Swapping side chains on a nanobody against a PspA-associated domain

The target is a PspA-associated domain-containing protein from Actinomycetota.

Target sequence: MIVRISGEGQWELPDDALPEFNELDRQIESAVRAQDATGLGLALRELDARVRRQGVAIDDDDLRDSDLIIPGPDSSLQDVATMLASDDRPDGLFPG

Starting nanobody, numbered sequentially along the chain: QVQLVESGGGLVQPGGSLRLSCAASGSISNFHSVGWYRQAPGEQRESVASMNRDGTTDYADSVKGRFTISRDNAKNTVALQMNSLKPEDTAVYYCHAMSRLFNFKADYWGQGTQVTVSS

Predicted starting complex, target first:
Amino acid sequence: MIVRISGEGQWELPDDALPEFNELDRQIESAVRAQDATGLGLALRELDARVRRQGVAIDDDDLRDSDLIIPGPDSSLQDVATMLASDDRPDGLFPG
Amino acid sequence: QVQLVESGGGLVQPGGSLRLSCAASGSISNFHSVGWYRQAPGEQRESVASMNRDGTTDYADSVKGRFTISRDNAKNTVALQMNSLKPEDTAVYYCHAMSRLFNFKADYWGQGTQVTVSS
């Protein structure tokens, strides 16, 4: 999977890496719901660091589209909350 | 790699009960949602029951009041208690989990377990 860090660049990770981020996803959602800017900042920095360390950086002239777009590690709580609201799905709908 | 393994399917008479169980290789509490789907011969796969991280459940109208989803985080399992079974409940039942991170999501499926309700 190709991960873009907003305003920074792209990294390639194994396609089966998504479940390894499940706990960070839980932490990010919880921090936003609780208005916990400190907790959000820690989770975003860990997410960014993990993508940069485990991924293979992709050249800026690579034409492949990203699969996942994440905010930068210094993104504000409001910016992240806006991203999550635009990606939210109604409760009670099943995938597929 | 995520692995989901169903058990508890079988043959049962109308009005009977079955309990399905799904064992997960990863931490089941960290998925965005877990649940059960079913597919009868010649039909599309339909959702039966789901549970979000916070424990909020949702059921198909056709099974409300008869089926109950539960999760055991310590045993890393999700279960479906099926009561008052009808011939219309005959299907292959699939365990399902979903991971999500921002705009990206992935679905994970078990191999399925057959439930047959003989009329």

Every structure and outcome here is a computed prediction, not a measurement.

1. What does A106P do in CDR3? Result: It is predicted to be strongly deleterious. Ala106 only grazes the target's Leu18, and with proline the complex cannot be modelled reliably. So little contact explains little; proline may restrict the loop's backbone.

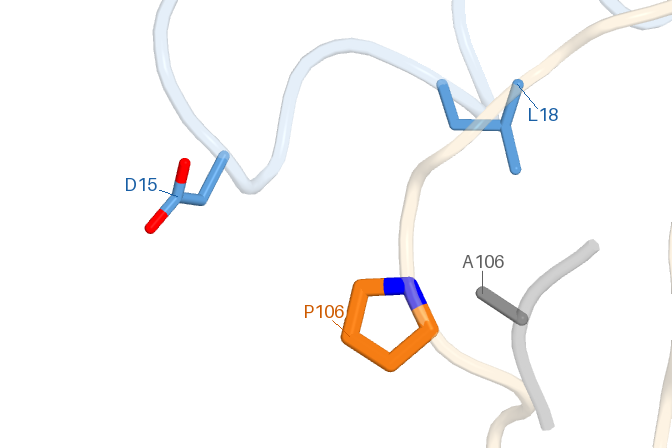
A106P on the earlier pose near target Asp15 and Leu18, with the old side chain gray, the new one orange and target residues blue. Only one of the repeated predictions is pictured each time, with dashes for its possible hydrogen bonds; the description keeps to bonds found in a majority of the models.

2. How does D107W fare in CDR3? Result: The swap is predicted to be neutral, so the incumbent stays. Asp107 has no consistent partner, whereas tryptophan rests against the target's Arg89 and Pro90. The pose shifts, adding contacts with target Met83 and Pro95 but costing binder Asn103 its backbone hydrogen bond to Asp87. Gains and losses may cancel.

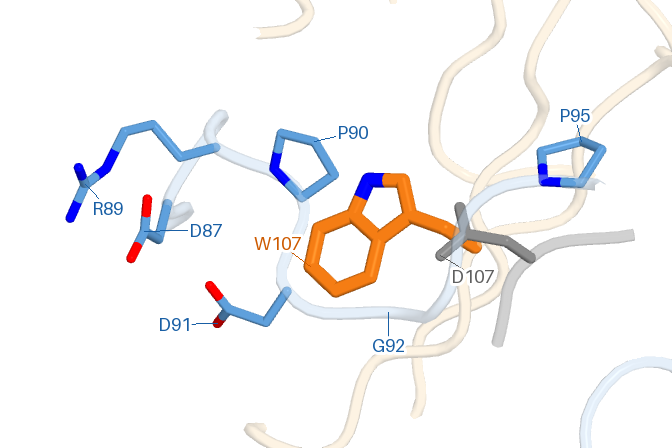
D107W with target Asp87, Arg89, Pro90 and Pro95.

3. What about F102M+Y108G, both in CDR3? Result: The modelled interface deteriorates sharply, leaving no dependable pose. In the incumbent, Phe102 sits among the target's Ile28, Ile70, Pro71 and Leu84, while Tyr108 lies against Pro19. Flexible methionine or the missing tyrosine ring could be responsible.

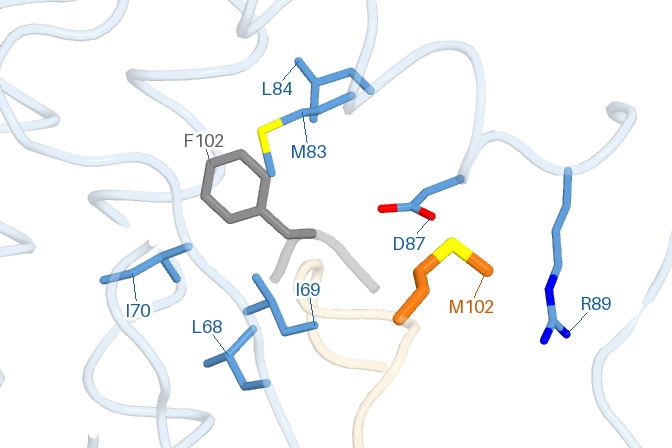
F102M on the earlier pose, near target Ile70, Met83 and Leu84.

4. What happens with S99H in CDR3? Result: This swap alone is predicted to weaken binding greatly. Ser99 touches the target's Leu18 and hydrogen-bonds to Asn22; with histidine, the nanobody's placement becomes uncertain. The ring is probably too large for the space serine occupies.

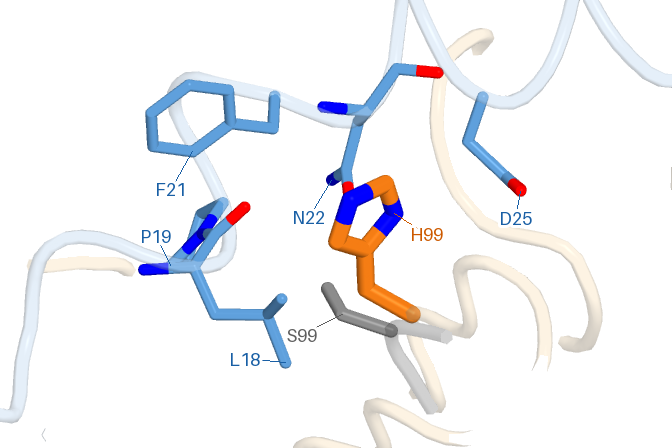
S99H on the earlier pose, beside target Leu18, Pro19 and Asn22.

5. How does the CDR3 pair R100K+Y108R do? Result: The modelled interface improves, and this design becomes the incumbent. Arg100 had only glancing contacts, whereas Lys100 forms a salt bridge with the target's Asp87. Arg108 merely brushes target Pro19, where tyrosine had rested, and the binder's Phe31 now meets that proline. The salt bridge is a plausible cause, but neither swap is tested alone.

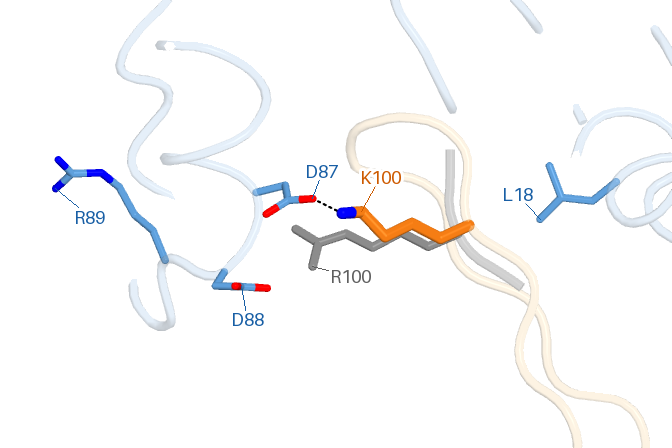
R100K with target Asp87, Asp88 and Arg89.

6. What comes of L101A+F104G in CDR3? Result: The pair is predicted to be highly deleterious, and no trustworthy pose emerges. Leu101 had nestled among the target's Leu18, Phe21, Leu47 and Leu68, with Phe104 covering Met1, Leu18, Asp67 and Leu68. Trimming both presumably leaves this largely hydrophobic surface unfilled.

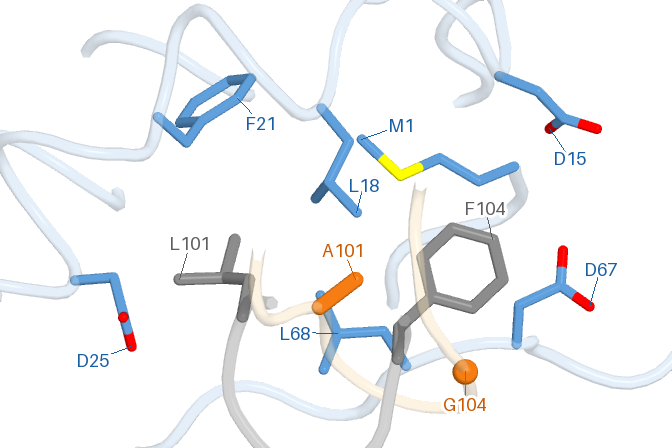
L101A+F104G on the earlier pose, with target Met1, Leu18, Phe21 and Leu68.

7. What does N30L+F31Y+R53S do across CDR1 and CDR2? Result: The modelled interface deteriorates badly. Asn30 had hydrogen-bonded to the target's Glu23 and Arg26, but leucine just leans on Pro19, which Tyr31 touches as phenylalanine did. Ser53 hardly reaches the target, giving up arginine's salt bridges to Asp25 and Glu29. The lost polar pairings are the likely cost, though the swaps cannot be separated.

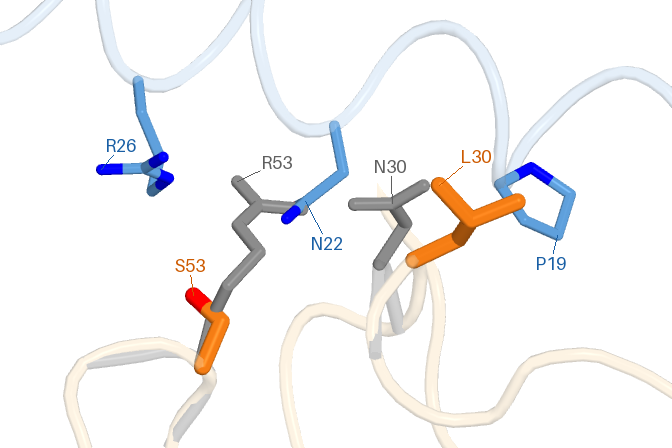
N30L and R53S near target Pro19, Asn22 and Arg26, with the old binder laid onto the new pose.

8. How does S99V+F104Y fare in CDR3? Result: Predicted binding weakens markedly, with no reliable placement of the nanobody. Valine lacks the hydroxyl that serine offers the target's Asn22, while tyrosine brings a hydroxyl to the mostly nonpolar patch around target Met1 and Leu68. Either mismatch could matter.

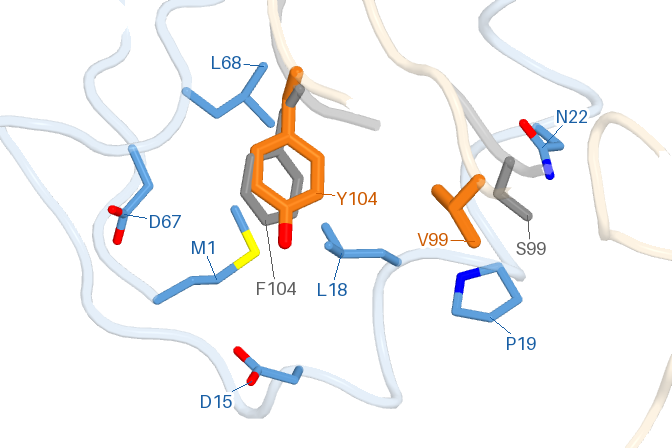
S99V+F104Y with target Met1, Leu18, Asn22 and Leu68.

9. What about R53M in CDR2 with two CDR3 swaps, making R53M+S99Q+F104N? Result: This design is predicted to be severely deleterious, and its pose is unresolved. Methionine cannot form salt bridges with the target's Asp25 and Glu29, glutamine may crowd serine's place by Asn22, and asparagine is a small, polar substitute for the ring on Leu18 and Leu68.

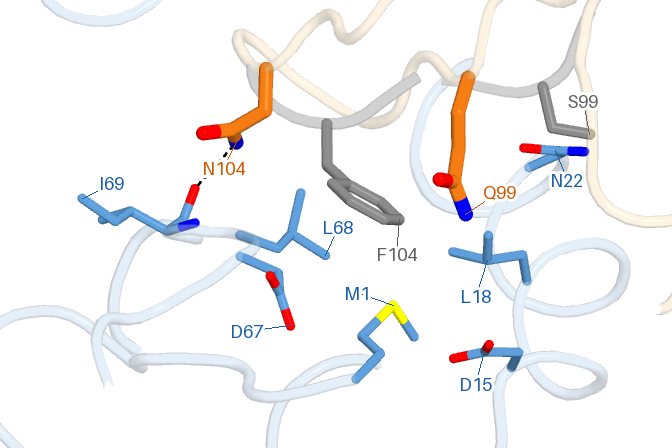
S99Q and F104N with target Leu18, Asn22 and Leu68.

10. What follows from F31Q+L101W, in CDR1 and CDR3? Result: The modelled interface deteriorates greatly, and the docking becomes uncertain. Glutamine replaces the ring that lay on the target's Pro19. Tryptophan is hydrophobic, but may be too bulky for leucine's place between target Phe21, Leu47 and Leu68.

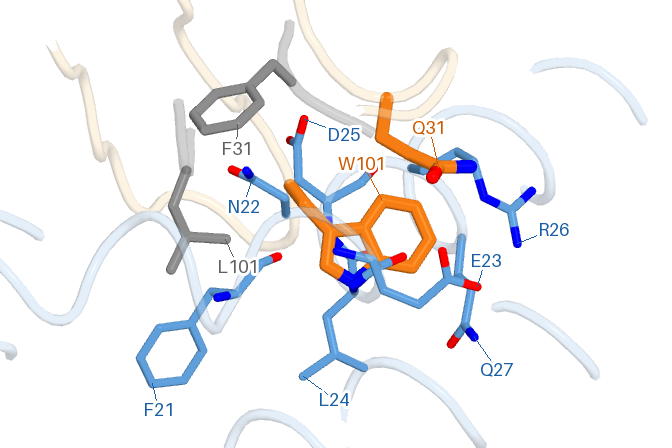
F31Q+L101W on the earlier pose, near target Phe21, Asn22 and Asp25.

11. How does F31T+S99L+F102E do in the same two loops? Result: A large loss of binding is predicted, without a credible pose. Glutamate puts a charge where Phe102 met the target's Ile28, Ile70 and Leu84, which is probably costly. The binder also loses its ring at target Pro19 and its hydroxyl at Asn22, so the blame may be shared.

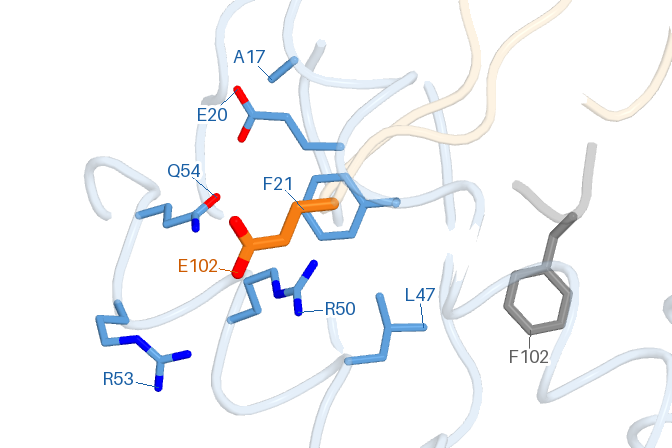
F102E on the earlier pose, with target Phe21, Leu47 and Arg50.

12. What does S99T+K100E do in CDR3? Result: These swaps are predicted to be strongly deleterious and yield no settled pose. Glutamate replaces the lysine paired with the target's Asp87, plausibly turning attraction into repulsion. Threonine keeps a hydroxyl but adds a methyl near target Leu18 and Pro19; its own effect is unknown.

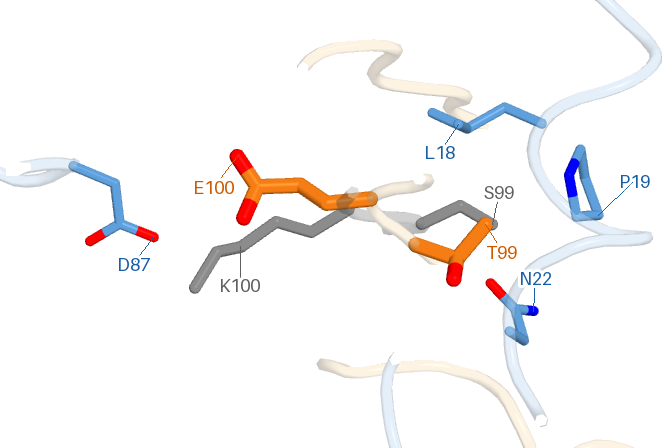
S99T+K100E on the earlier pose, with target Pro19, Asn22 and Asp87.

13. And K100R+L101R in CDR3? Result: The modelled interface deteriorates steeply, to the point that its geometry is unreliable. Arg100 displaces the lysine bridging to the target's Asp87, but the starting design accommodated arginine there. Suspicion therefore falls more on Arg101, a charge in leucine's place among target Phe21, Leu47 and Leu68.

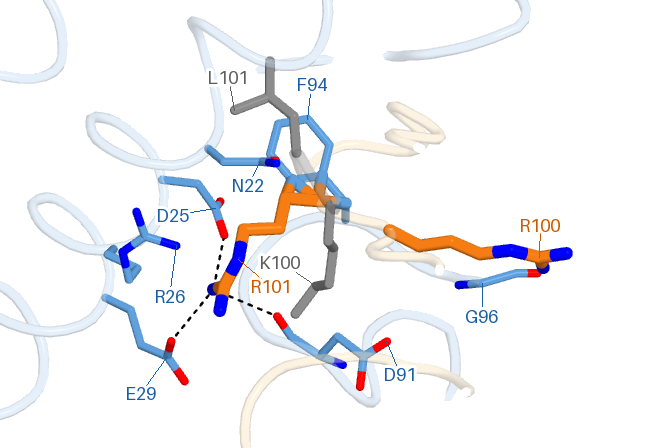
K100R+L101R with target Asp25, Glu29 and Asp91.

14. What happens with K105R in CDR3? Result: The swap is predicted to be beneficial and joins the incumbent. Lys105 only skimmed the target, whereas arginine forms a salt bridge with target Asp87 and lies against Arg89. Its longer reach and broad charged tip apparently outweigh both that nearby positive charge and binder Phe31's lost contact with Pro19.

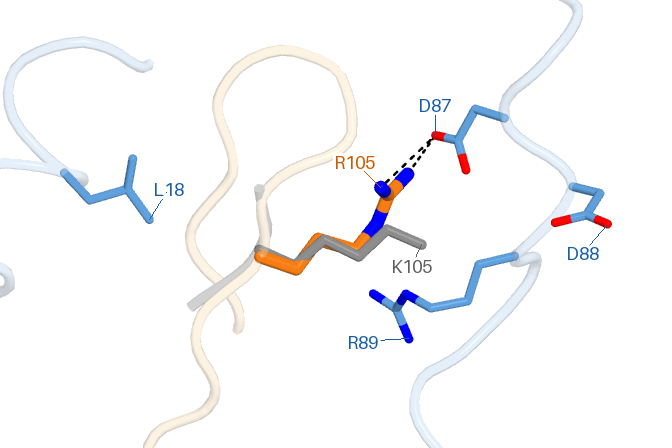
K105R with target Asp87, Asp88 and Arg89.

15. How does H32L+L101Y+R105E fare across CDR1 and CDR3? Result: It is predicted to weaken binding drastically, and no convincing pose is found. His32 had only a faint contact with the target's Asn22. Likelier causes are tyrosine, larger and more polar than the leucine against target Phe21 and Leu68, and glutamate, which cannot keep the salt bridge to Asp87.

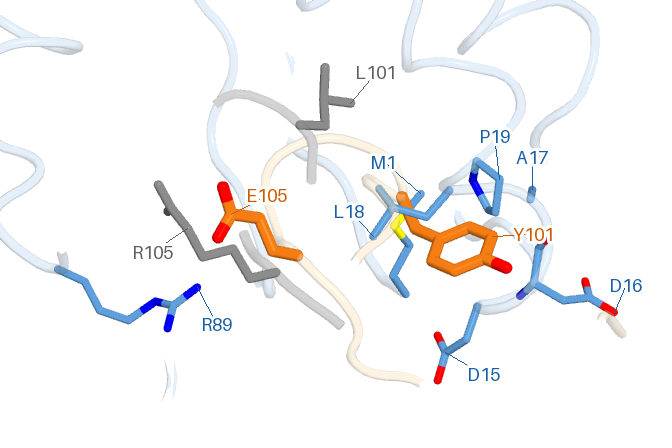
L101Y and R105E on the earlier pose, with target Leu18, Pro19 and Arg89.

16. What does D54Y+F102L+R108Y do across CDR2 and CDR3? Result: The modelled interface improves, and all three swaps are kept. Asp54 had no regular partner, but tyrosine lies against the target's Arg26 and Arg33 and hydrogen-bonds to Glu29. Leu102 retains the backbone hydrogen bond to target Asp25 and most of phenylalanine's neighbours, trading Leu47 for Leu68. Tyr108 makes light contacts where arginine had no lasting ones, and binder Asn103 now touches Met83. Tyr54 is a tempting explanation, but no design isolates it.

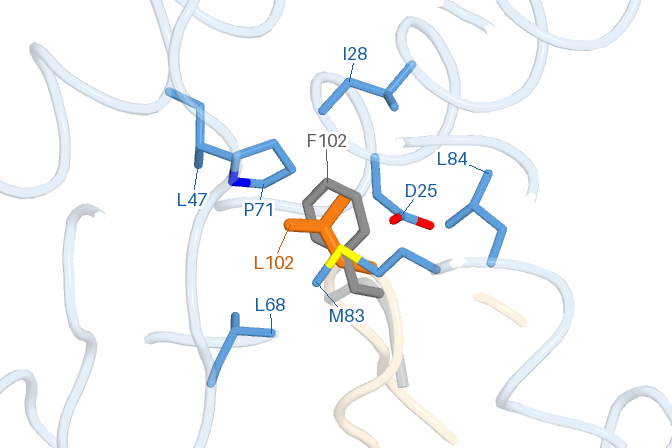
F102L with target Asp25, Ile28, Leu68, Met83 and Leu84.

This last design is the best overall, carrying D54Y+R100K+F102L+K105R with Tyr108 restored. It is predicted to bind far better than the start, though its modelled interface is only moderately certain.

Final sequence: QVQLVESGGGLVQPGGSLRLSCAASGSISNFHSVGWYRQAPGEQRESVASMNRYGTTDYADSVKGRFTISRDNAKNTVALQMNSLKPEDTAVYYCHAMSKLLNFRADYWGQGTQVTVSS

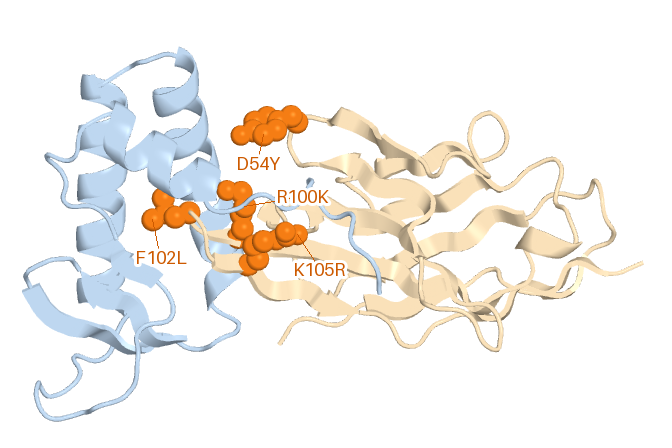
The final complex, with the target pale blue, the binder pale orange and side chains that differ from the start as orange spheres.

What does this target want? The predictions favor three hydrophobic side chains in CDR3: Leu101 against the target's Leu18, Phe21, Leu47 and Leu68; leucine or phenylalanine at 102 against Ile28, Ile70 and Leu84; and Phe104 over Met1 and Leu68. Beside them, they favor a small serine at 99.

Around that core, they favor positive charges facing the target's acids. In the final model, binder Arg53 and Lys100 both pair with Asp25 and Glu29, the lysine having changed partners, while Arg105 pairs with Asp87. Tyr54 suits the polar surface around target Arg26, Glu29 and Arg33.

The models argue against proline at binder position 106 and histidine at 99. Less certainly, because these swaps came in combinations, they disfavor other replacements at 99, charges at 101 or 102, shrinking or enlarging 101 or 104, removing Arg53, and acids at 100 or 105.